The starting design was an antibody Fv set against a loop-rich, largely basic face of mouse RNA-binding protein 12B-A (Rbm12b1). Computation, rather than experiment, supplied every structure here and decided whether each substitution strengthened, weakened or maintained binding.

Target sequence: FYVHLKNLSLNTNKRDLRNLFRDTDLTNDQIKFVYKDERRTRYAFVMFKNQKDYNTALGLHKTVLQYRPVLIDPVSR

Starting design: VH: QVQLVQSGAEVKKPGASVKVSCKGSGYEFTSDYMHWVRQAPGQRLEWIGHINPNSGHTKYNQKFKGRVTLTVDISASTAYMELSSLRSEDTAVYYCARDEDYYDAFDIWGQGTLVTVSS VL: DVVMTQSPLSLPVTPGEPASISCRSSQSLVYSDDNTYLNWYLQKPGQSPQLLIYGVSNRFSGVPDRFSGSGSGTDFTLKISRVEAEDVGVYYCMQGTRYPYTFGQGTKVEIK

Predicted starting complex, target first:
């Protein structure tokens, strides 16, 4: 179960994402930041181990993190 | 209101250095890339490089290899571009520009700083 | 370096008429993430550049809907459906797909 996070601040780290998703069972190895060559982007992928955590995460769509609403979209693969 | 305010115009001799400042306000300074772009009289825009103000990581256009240094002072919300070994061809308006978004587009630009290099 | 070539370089227009600006890149601007890093700026006389269009076709906030972008791969177009006096200036395309980021020569739009 994967979600695509968008519009992240360049300040956002894995601890910030674990706190955002604190009602799920999330560990650092489930979080992958996206890079364009050497440039960090505003995207990440997060894998959830079960449907409940995945649905919880989707429900946080547009939650403000570091002054930016985080966009959370399902990944179809 | 998001603004980038640059330092004033400079007149330099060939071989000197120039350091242009760019102060950001109205947003979280470390959340966005800062780019530097120049425009010589009657010429196209030319990308100089960018800096991640959070990590300090830089990328430079190789055209300026060894002559440009980008830095930030996070506590002052200010980016700096230093260009050394100045030539008359370096006469241009120098811009800082924020990259806040997808597609590496520059959404906010400073007012520009004219650097004139003349003997 | 990716070479960006604009056409025409000078575009005199009558107010109320459409305008079309072409931008071609020497390499595909599609990155491995399937995004196309092609952006358009307007530099009005005496001003800094301002963002008009990002990612080929997305209008930046506050940009009037008479501006539209299109294209794919290596060929891109900016259209102004009805030119107004405030639209005069130099239009630049820019690619952000590959370092160094590069701009077109500019297209000067002016009232004839």
């Amino acid at each position: 179960f994967y979600v695509h996070l968008k519009n992240l601040s360049l300040n956002t780290n894995k601890r910030d994402l674990r706190n955002l998703f604190r009602d799920t069972d999330l560990t650092n190895d489930q979080i992958k930041f996206v890079y364009k060559d050497e440039r960090r982007t505003r995207y990440a992928f997060v894998m959830f181990k079960n449907q409940k955590d995945y649905n919880t995460a989707l429900g946080l769509h547009k939650t403000v993190l570091q002054y930016r609403p985080v966009l959370i979209d399902p990944v179809s693969r | 209101q998001v603004q980038l305010v640059q330092s004033g115009a400079e007149v330099k001799k060939p071989g000197a250095s120039v350091k242009v400042s760019c102060k950001g306000s109205g947003y979280e300074f470390t959340s966005d890339y800062m780019h530097w772009v120049r425009q010589a009289p009657g010429q196209r825009l030319e990308w100089i490089g960018h800096i991640n103000p959070n990590s300090g990581h830089t990328k430079y256009n190789q055209k300026f290899k060894g002559r440009v240094t980008l830095t930030v002072d996070i506590s002052a919300s200010t980016a700096y571009m230093e260009l050394s070994s100045l030539r008359s061809e370096d006469t241009a308006v120098y811009y800082c520009a924020r990259d806040e978004d997808y597609y590496d587009a520059f959404d906010i630009w400073g007012q520009g700083t004219l650097v004139t290099v003349s003997s | 370096d990716v070479v960006m070539t604009q056409s025409p370089l000078s575009l005199p227009v009558t107010p109320g008429e459409p305008a079309s600006i072409s931008c071609r890149s020497s390499q595909s601007l599609v990155y491995s993430d399937d995004n196309t890093y092609l952006n358009w700026y307007l530099q009005k006389p005496g001003q800094s550049p301002q963002l008009l269009i990002y990612g080929v076709s997305n209008r930046f906030s506050g940009v009037p809907d008479r501006f539209s972008g299109s294209g794919s791969g290596t060929d891109f177009t900016l259209k102004i459906s009805r030119v107004e006096a405030e639209d005069v200036g130099v239009y630049y395309c820019m690619q952000g797909t590959r370092y160094p980021y590069t701009f077109g020569q500019g297209t000067k739009v002016e009232i004839k």

Binder residues carry H: or L: for the heavy or light chain, and target residues have no prefix. Numbering is sequential along each chain.

In the starting model, H:Asp32 and H:Glu100 met the target's Arg42 and Arg68, while H:Tyr33, H:His50, H:Asp99 and H:Asp104 gathered around Arg39. The light chain covered Lys36 and Asp37. This design was the first lead, and each step was built on and compared with the current lead.

## Step 1: H:Ser31→Gln

H:Ser31→Gln, in CDR-H1, left the modelled interaction about as strong as before. Serine's only contact had been a hydrogen bond from its backbone to Arg42. Glutamine kept it, rested against Ser9 and Arg68, and hydrogen-bonded to the backbone of Gln66. The extra contacts brought no clear benefit, and serine stayed.

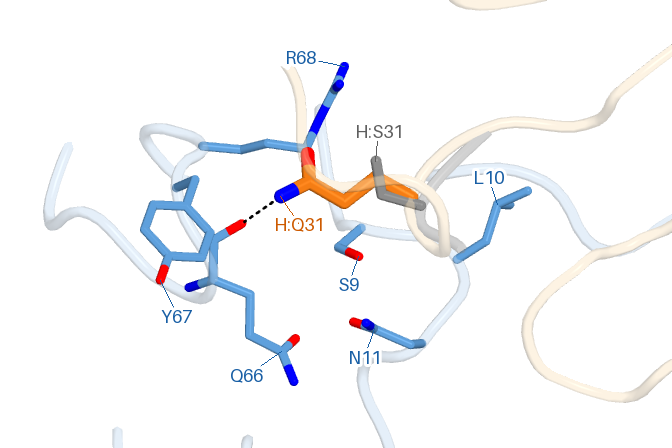
H:Ser31→Gln near Ser9, Gln66 and Arg68, with the old side chain in gray, the new one in orange and target residues in blue. The close-ups each come from a single predicted structure, whose polar contacts are dashed; the discussion ignores those that don't recur across predictions.

## Step 2: H:Ser31→Thr

With H:Ser31→Thr, predicted binding held steady and the current lead stood. Threonine, one methyl group larger, touched Ser9, and its backbone hydrogen-bonded to that of Leu10. Next door, H:Asp32 lost its salt bridge to Arg68, which may have offset these additions.

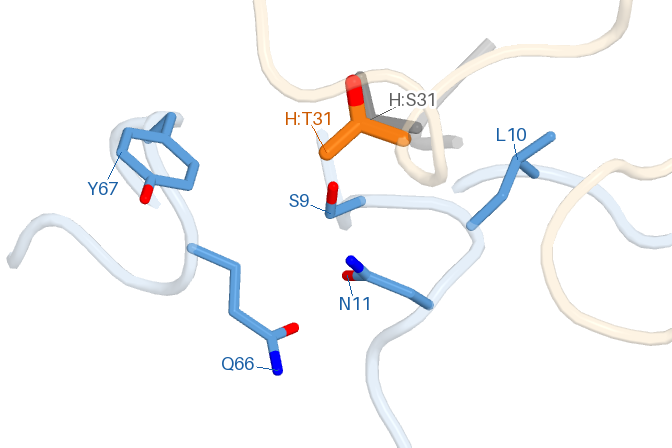
H:Ser31→Thr beside the target's Ser9, Leu10 and Asn11.

## Step 3: H:Ser31→Glu

H:Ser31→Glu brought neither a predicted gain nor a loss, and was set aside. An acid might seem well suited to the nearby arginines, but the model gave no reliable placement from which to read its contacts.

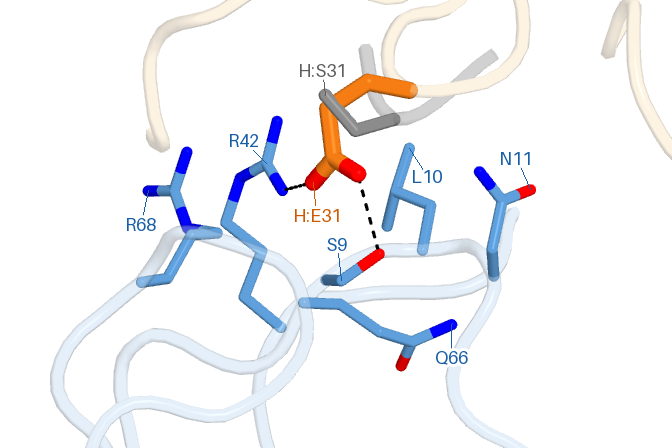
H:Ser31→Glu with the target's Ser9, Arg42 and Arg68.

## Step 4: H:Ser31→Asp

The modelled interaction got stronger with H:Ser31→Asp, which entered the current lead. Aspartate kept the backbone bond to Arg42, formed salt bridges with Arg42 and Arg68, and hydrogen-bonded to Ser9 and the backbone of Leu10. Meanwhile, H:Asp32 lost its bridge to Arg68, and H:Glu100 its backbone bond to Arg42.

Glutamate had offered the same charge without benefit, so length probably mattered: the shorter side chain seemed to hold its carboxylate within reach of several partners at once.

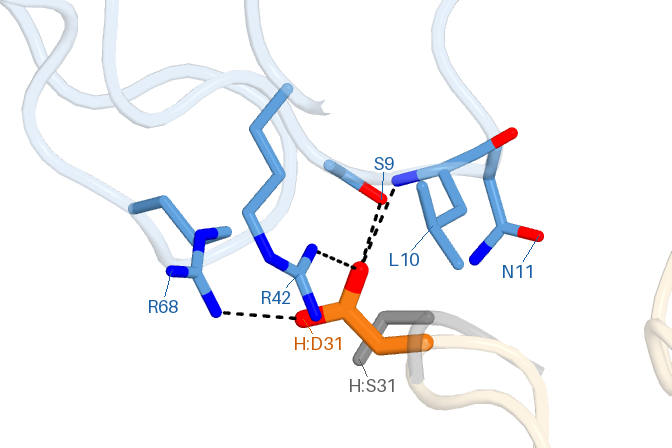
H:Ser31→Asp among the target's Ser9, Leu10, Arg42 and Arg68.

## Step 5: H:Asp104→Trp

In CDR-H3, H:Asp104→Trp caused a large predicted loss and was dropped. Aspartate had formed salt bridges with both Lys36 and Arg39. The variant's geometry was too uncertain to interpret, but a bulky, neutral ring cannot supply that charge pairing and may also have crowded the site.

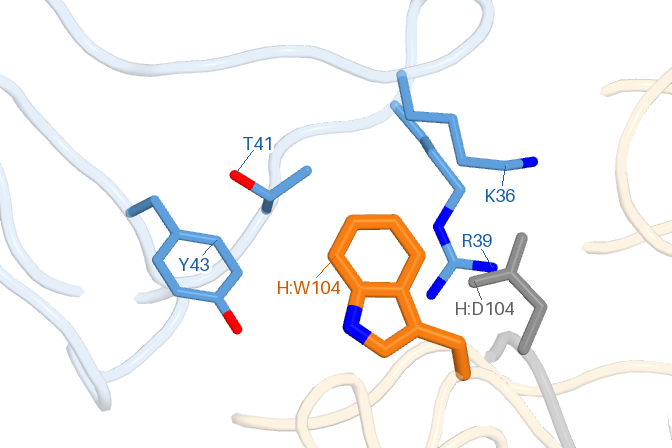
H:Asp104→Trp with the target's Lys36, Arg39 and Tyr43.

## Step 6: H:Asp32→Leu

Back in CDR-H1, H:Asp32→Leu made little difference to the modelled interaction and was not kept. A salt bridge to Arg42 gave way to glancing contacts with Leu10 and Arg42. The charge appeared dispensable, perhaps because H:Asp31 now paired with the same arginine.

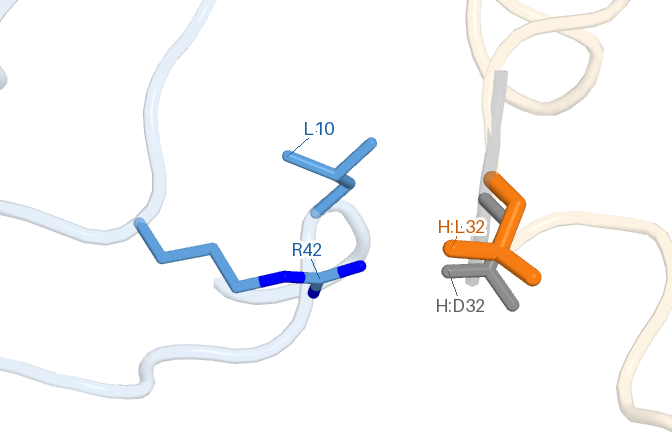
H:Asp32→Leu next to the target's Leu10 and Arg42.

## Step 7: H:Asp32→Phe

H:Asp32→Phe produced a large predicted gain and was carried forward alongside H:Asp31. Phenylalanine gave up the salt bridge to Arg42 and only brushed Leu10, Arg42 and Arg68, contacts too sparse to explain the result. Since leucine had not helped, simply replacing the acid with a hydrophobic group seemed insufficient. The flat ring may have supported the loop's shape.

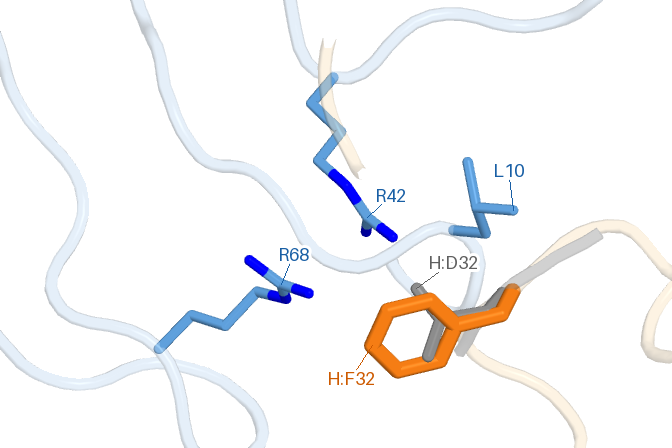
H:Asp32→Phe near the target's Leu10, Arg42 and Arg68.

## Step 8: H:Thr30→Leu

H:Thr30→Leu, in the same loop, weakened the modelled interaction, so threonine remained. It had hydrogen-bonded to Asn11, whereas leucine, lacking a hydroxyl, merely grazed Leu10 and Asn11. Losing that polar contact was the likely cost, despite new contacts elsewhere, including those between H:His57 and Glu38.

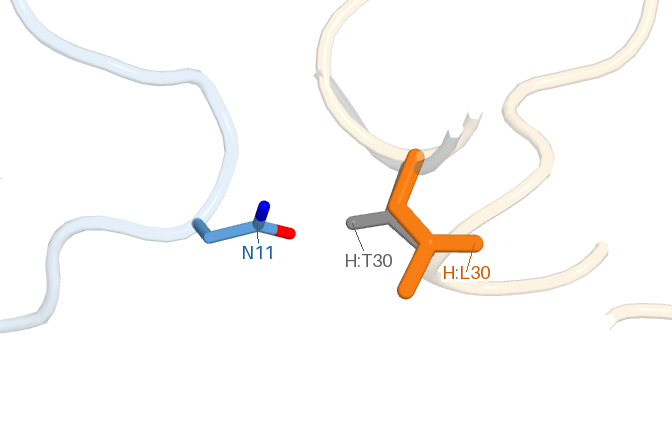
H:Thr30→Leu beside the target's Asn11.

## Step 9: L:Tyr31→Lys

A large predicted loss followed L:Tyr31→Lys in CDR-L1, and the variant was discarded. Tyrosine had lain against Lys36 and Asp37, hydrogen-bonding to both the side chain and backbone of Asp37. No dependable arrangement emerged for lysine. Removing the ring and placing a positive charge near Lys36 could each have contributed.

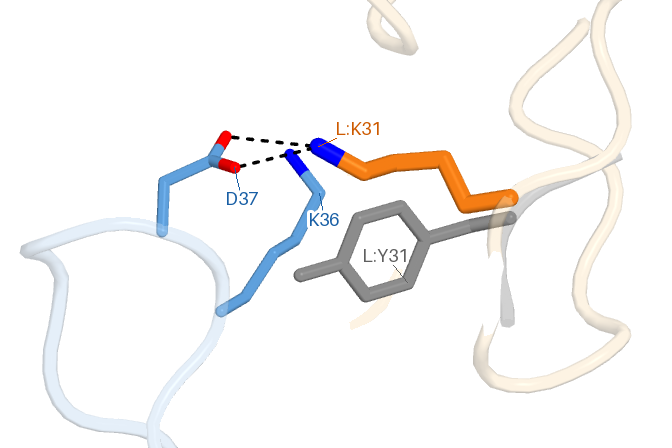
L:Tyr31→Lys with the target's Lys36 and Asp37.

## Step 10: H:Asp101→Glu

The modelled interaction was essentially unchanged by H:Asp101→Glu in CDR-H3, which was not adopted. In the current lead, aspartate formed salt bridges with Arg42 and Arg68. The longer glutamate touched both arginines but bridged only to Arg68, apparently an even trade.

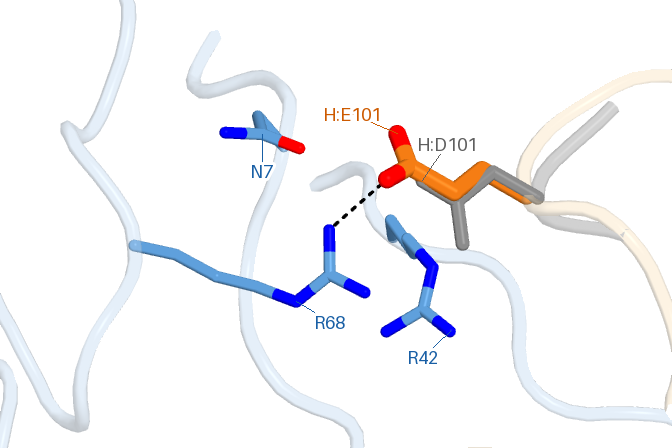
H:Asp101→Glu near the target's Asn7, Arg42 and Arg68.

## Step 11: H:Asp101→Ser

H:Asp101→Ser gave a predicted gain and joined H:Asp31 and H:Phe32 in the current lead. Serine still sat against Arg42 but made neither salt bridge, so the contacts alone did not account for the improvement. With H:Asp31 already engaging both arginines, another acid of either length may have cost more to strip of water than it returned in attraction.

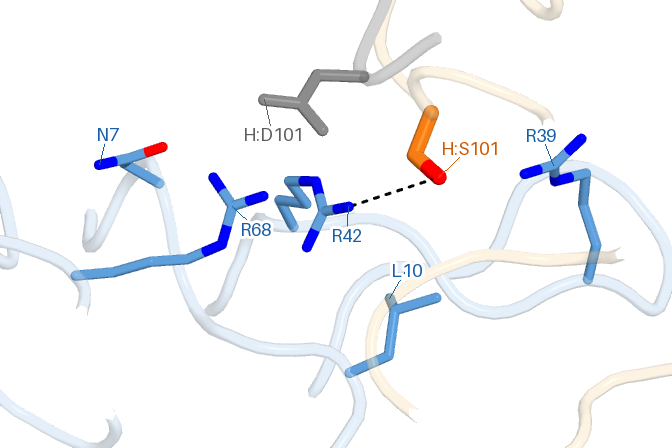
H:Asp101→Ser with the target's Arg39, Arg42 and Arg68.

## Step 12: L:Tyr37→Gln

With L:Tyr37→Gln in CDR-L1, the modelled interaction became much weaker, and tyrosine was retained. Glutamine preserved the contact with Lys36 and even added a hydrogen bond to it. Across the interface, H:Glu100 gained salt bridges, but H:His50, H:Asn54 and H:Lys59 lost their packing against Arg39, Asn11 and Glu38, respectively. The ring may have helped seat the whole target.

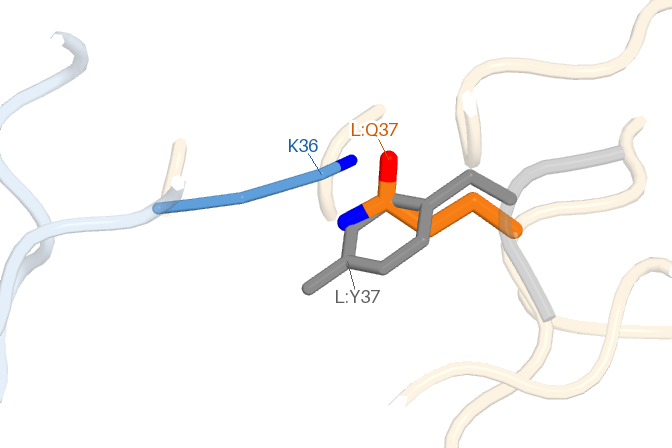
L:Tyr37→Gln next to the target's Lys36.

## Step 13: H:Tyr33→Glu

H:Tyr33→Glu, in CDR-H1, led to a predicted loss and went no further. Tyrosine had nestled against Leu10 and Arg39 and hydrogen-bonded to the backbone of Arg40. Glutamate replaced all this with a salt bridge to Arg39, while H:Lys59 lost its hold on Glu38. Complementary charge seemed a poor exchange for the ring's surface and hydroxyl.

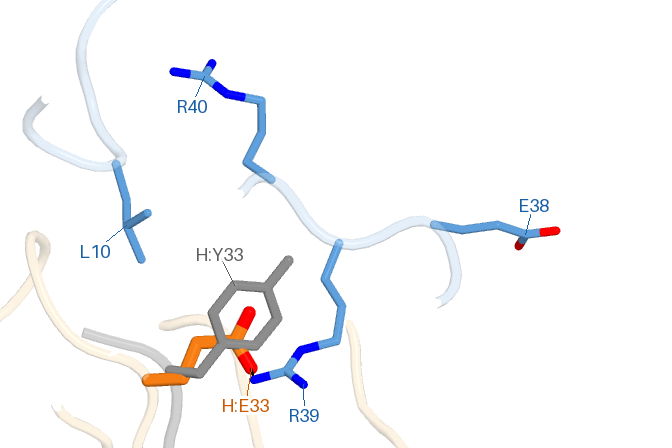
H:Tyr33→Glu among the target's Leu10, Glu38, Arg39 and Arg40.

## Step 14: H:Phe32→Gln

H:Phe32→Gln made the modelled interaction weaker, leaving phenylalanine in place. Both side chains only skimmed Leu10, Arg42 and Arg68, but with glutamine, H:Asn54 lost its contacts with Asn11 and L:Tyr101 its hydrogen bond to Arg39. This was consistent with an indirect, structural role for the ring, without proving one.

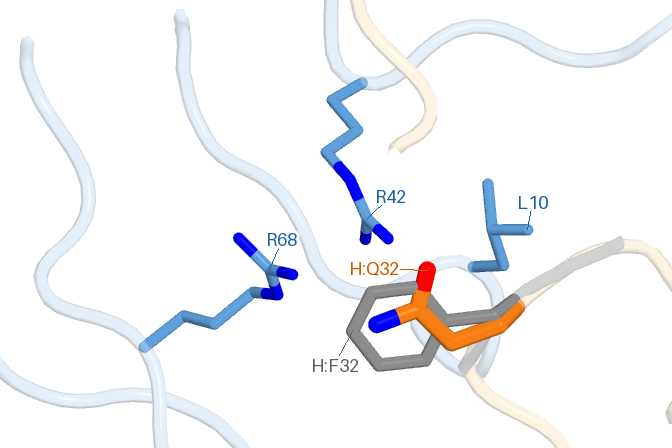
H:Phe32→Gln near the target's Leu10, Arg42 and Arg68.

## The final design and the target's preferences

The best design combined H:Ser31→Asp + H:Asp32→Phe + H:Asp101→Ser, for a large predicted gain over the start, and its interface was modelled with confidence.

Final design: VH: QVQLVQSGAEVKKPGASVKVSCKGSGYEFTDFYMHWVRQAPGQRLEWIGHINPNSGHTKYNQKFKGRVTLTVDISASTAYMELSSLRSEDTAVYYCARDESYYDAFDIWGQGTLVTVSS VL: DVVMTQSPLSLPVTPGEPASISCRSSQSLVYSDDNTYLNWYLQKPGQSPQLLIYGVSNRFSGVPDRFSGSGSGTDFTLKISRVEAEDVGVYYCMQGTRYPYTFGQGTKVEIK

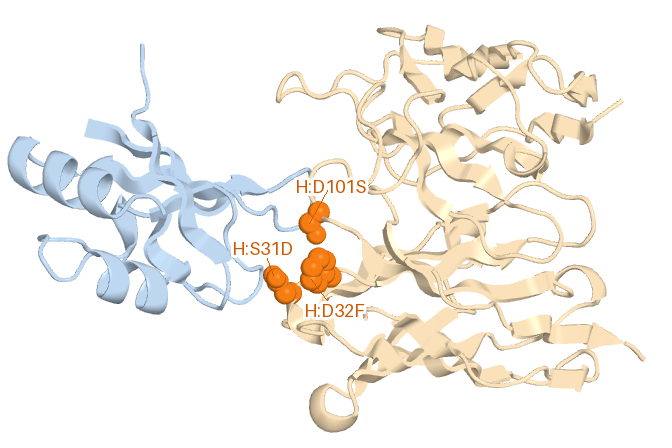
The whole final complex, with the target in pale blue, the binder in pale orange and side chains that differ from the start as orange spheres.

Around the target's Arg42 and Arg68, the predictions favored a short acid at H:31, an aromatic ring at H:32 and a small, neutral serine at H:101. Nearby, they preferred threonine at H:30 as a hydrogen-bonding partner for Asn11. Along the loop from Lys36 to Arg40, they favored keeping the charge of H:Asp104 and the tyrosines at H:33, L:31 and L:37.

They argued against trading those rings for flexible polar or charged side chains, and against putting larger hydrophobic residues at H:30 or H:104. Even on this basic surface, more acids did not reliably mean stronger predicted binding. The models favored a few well-placed carboxylates with aromatic side chains around them.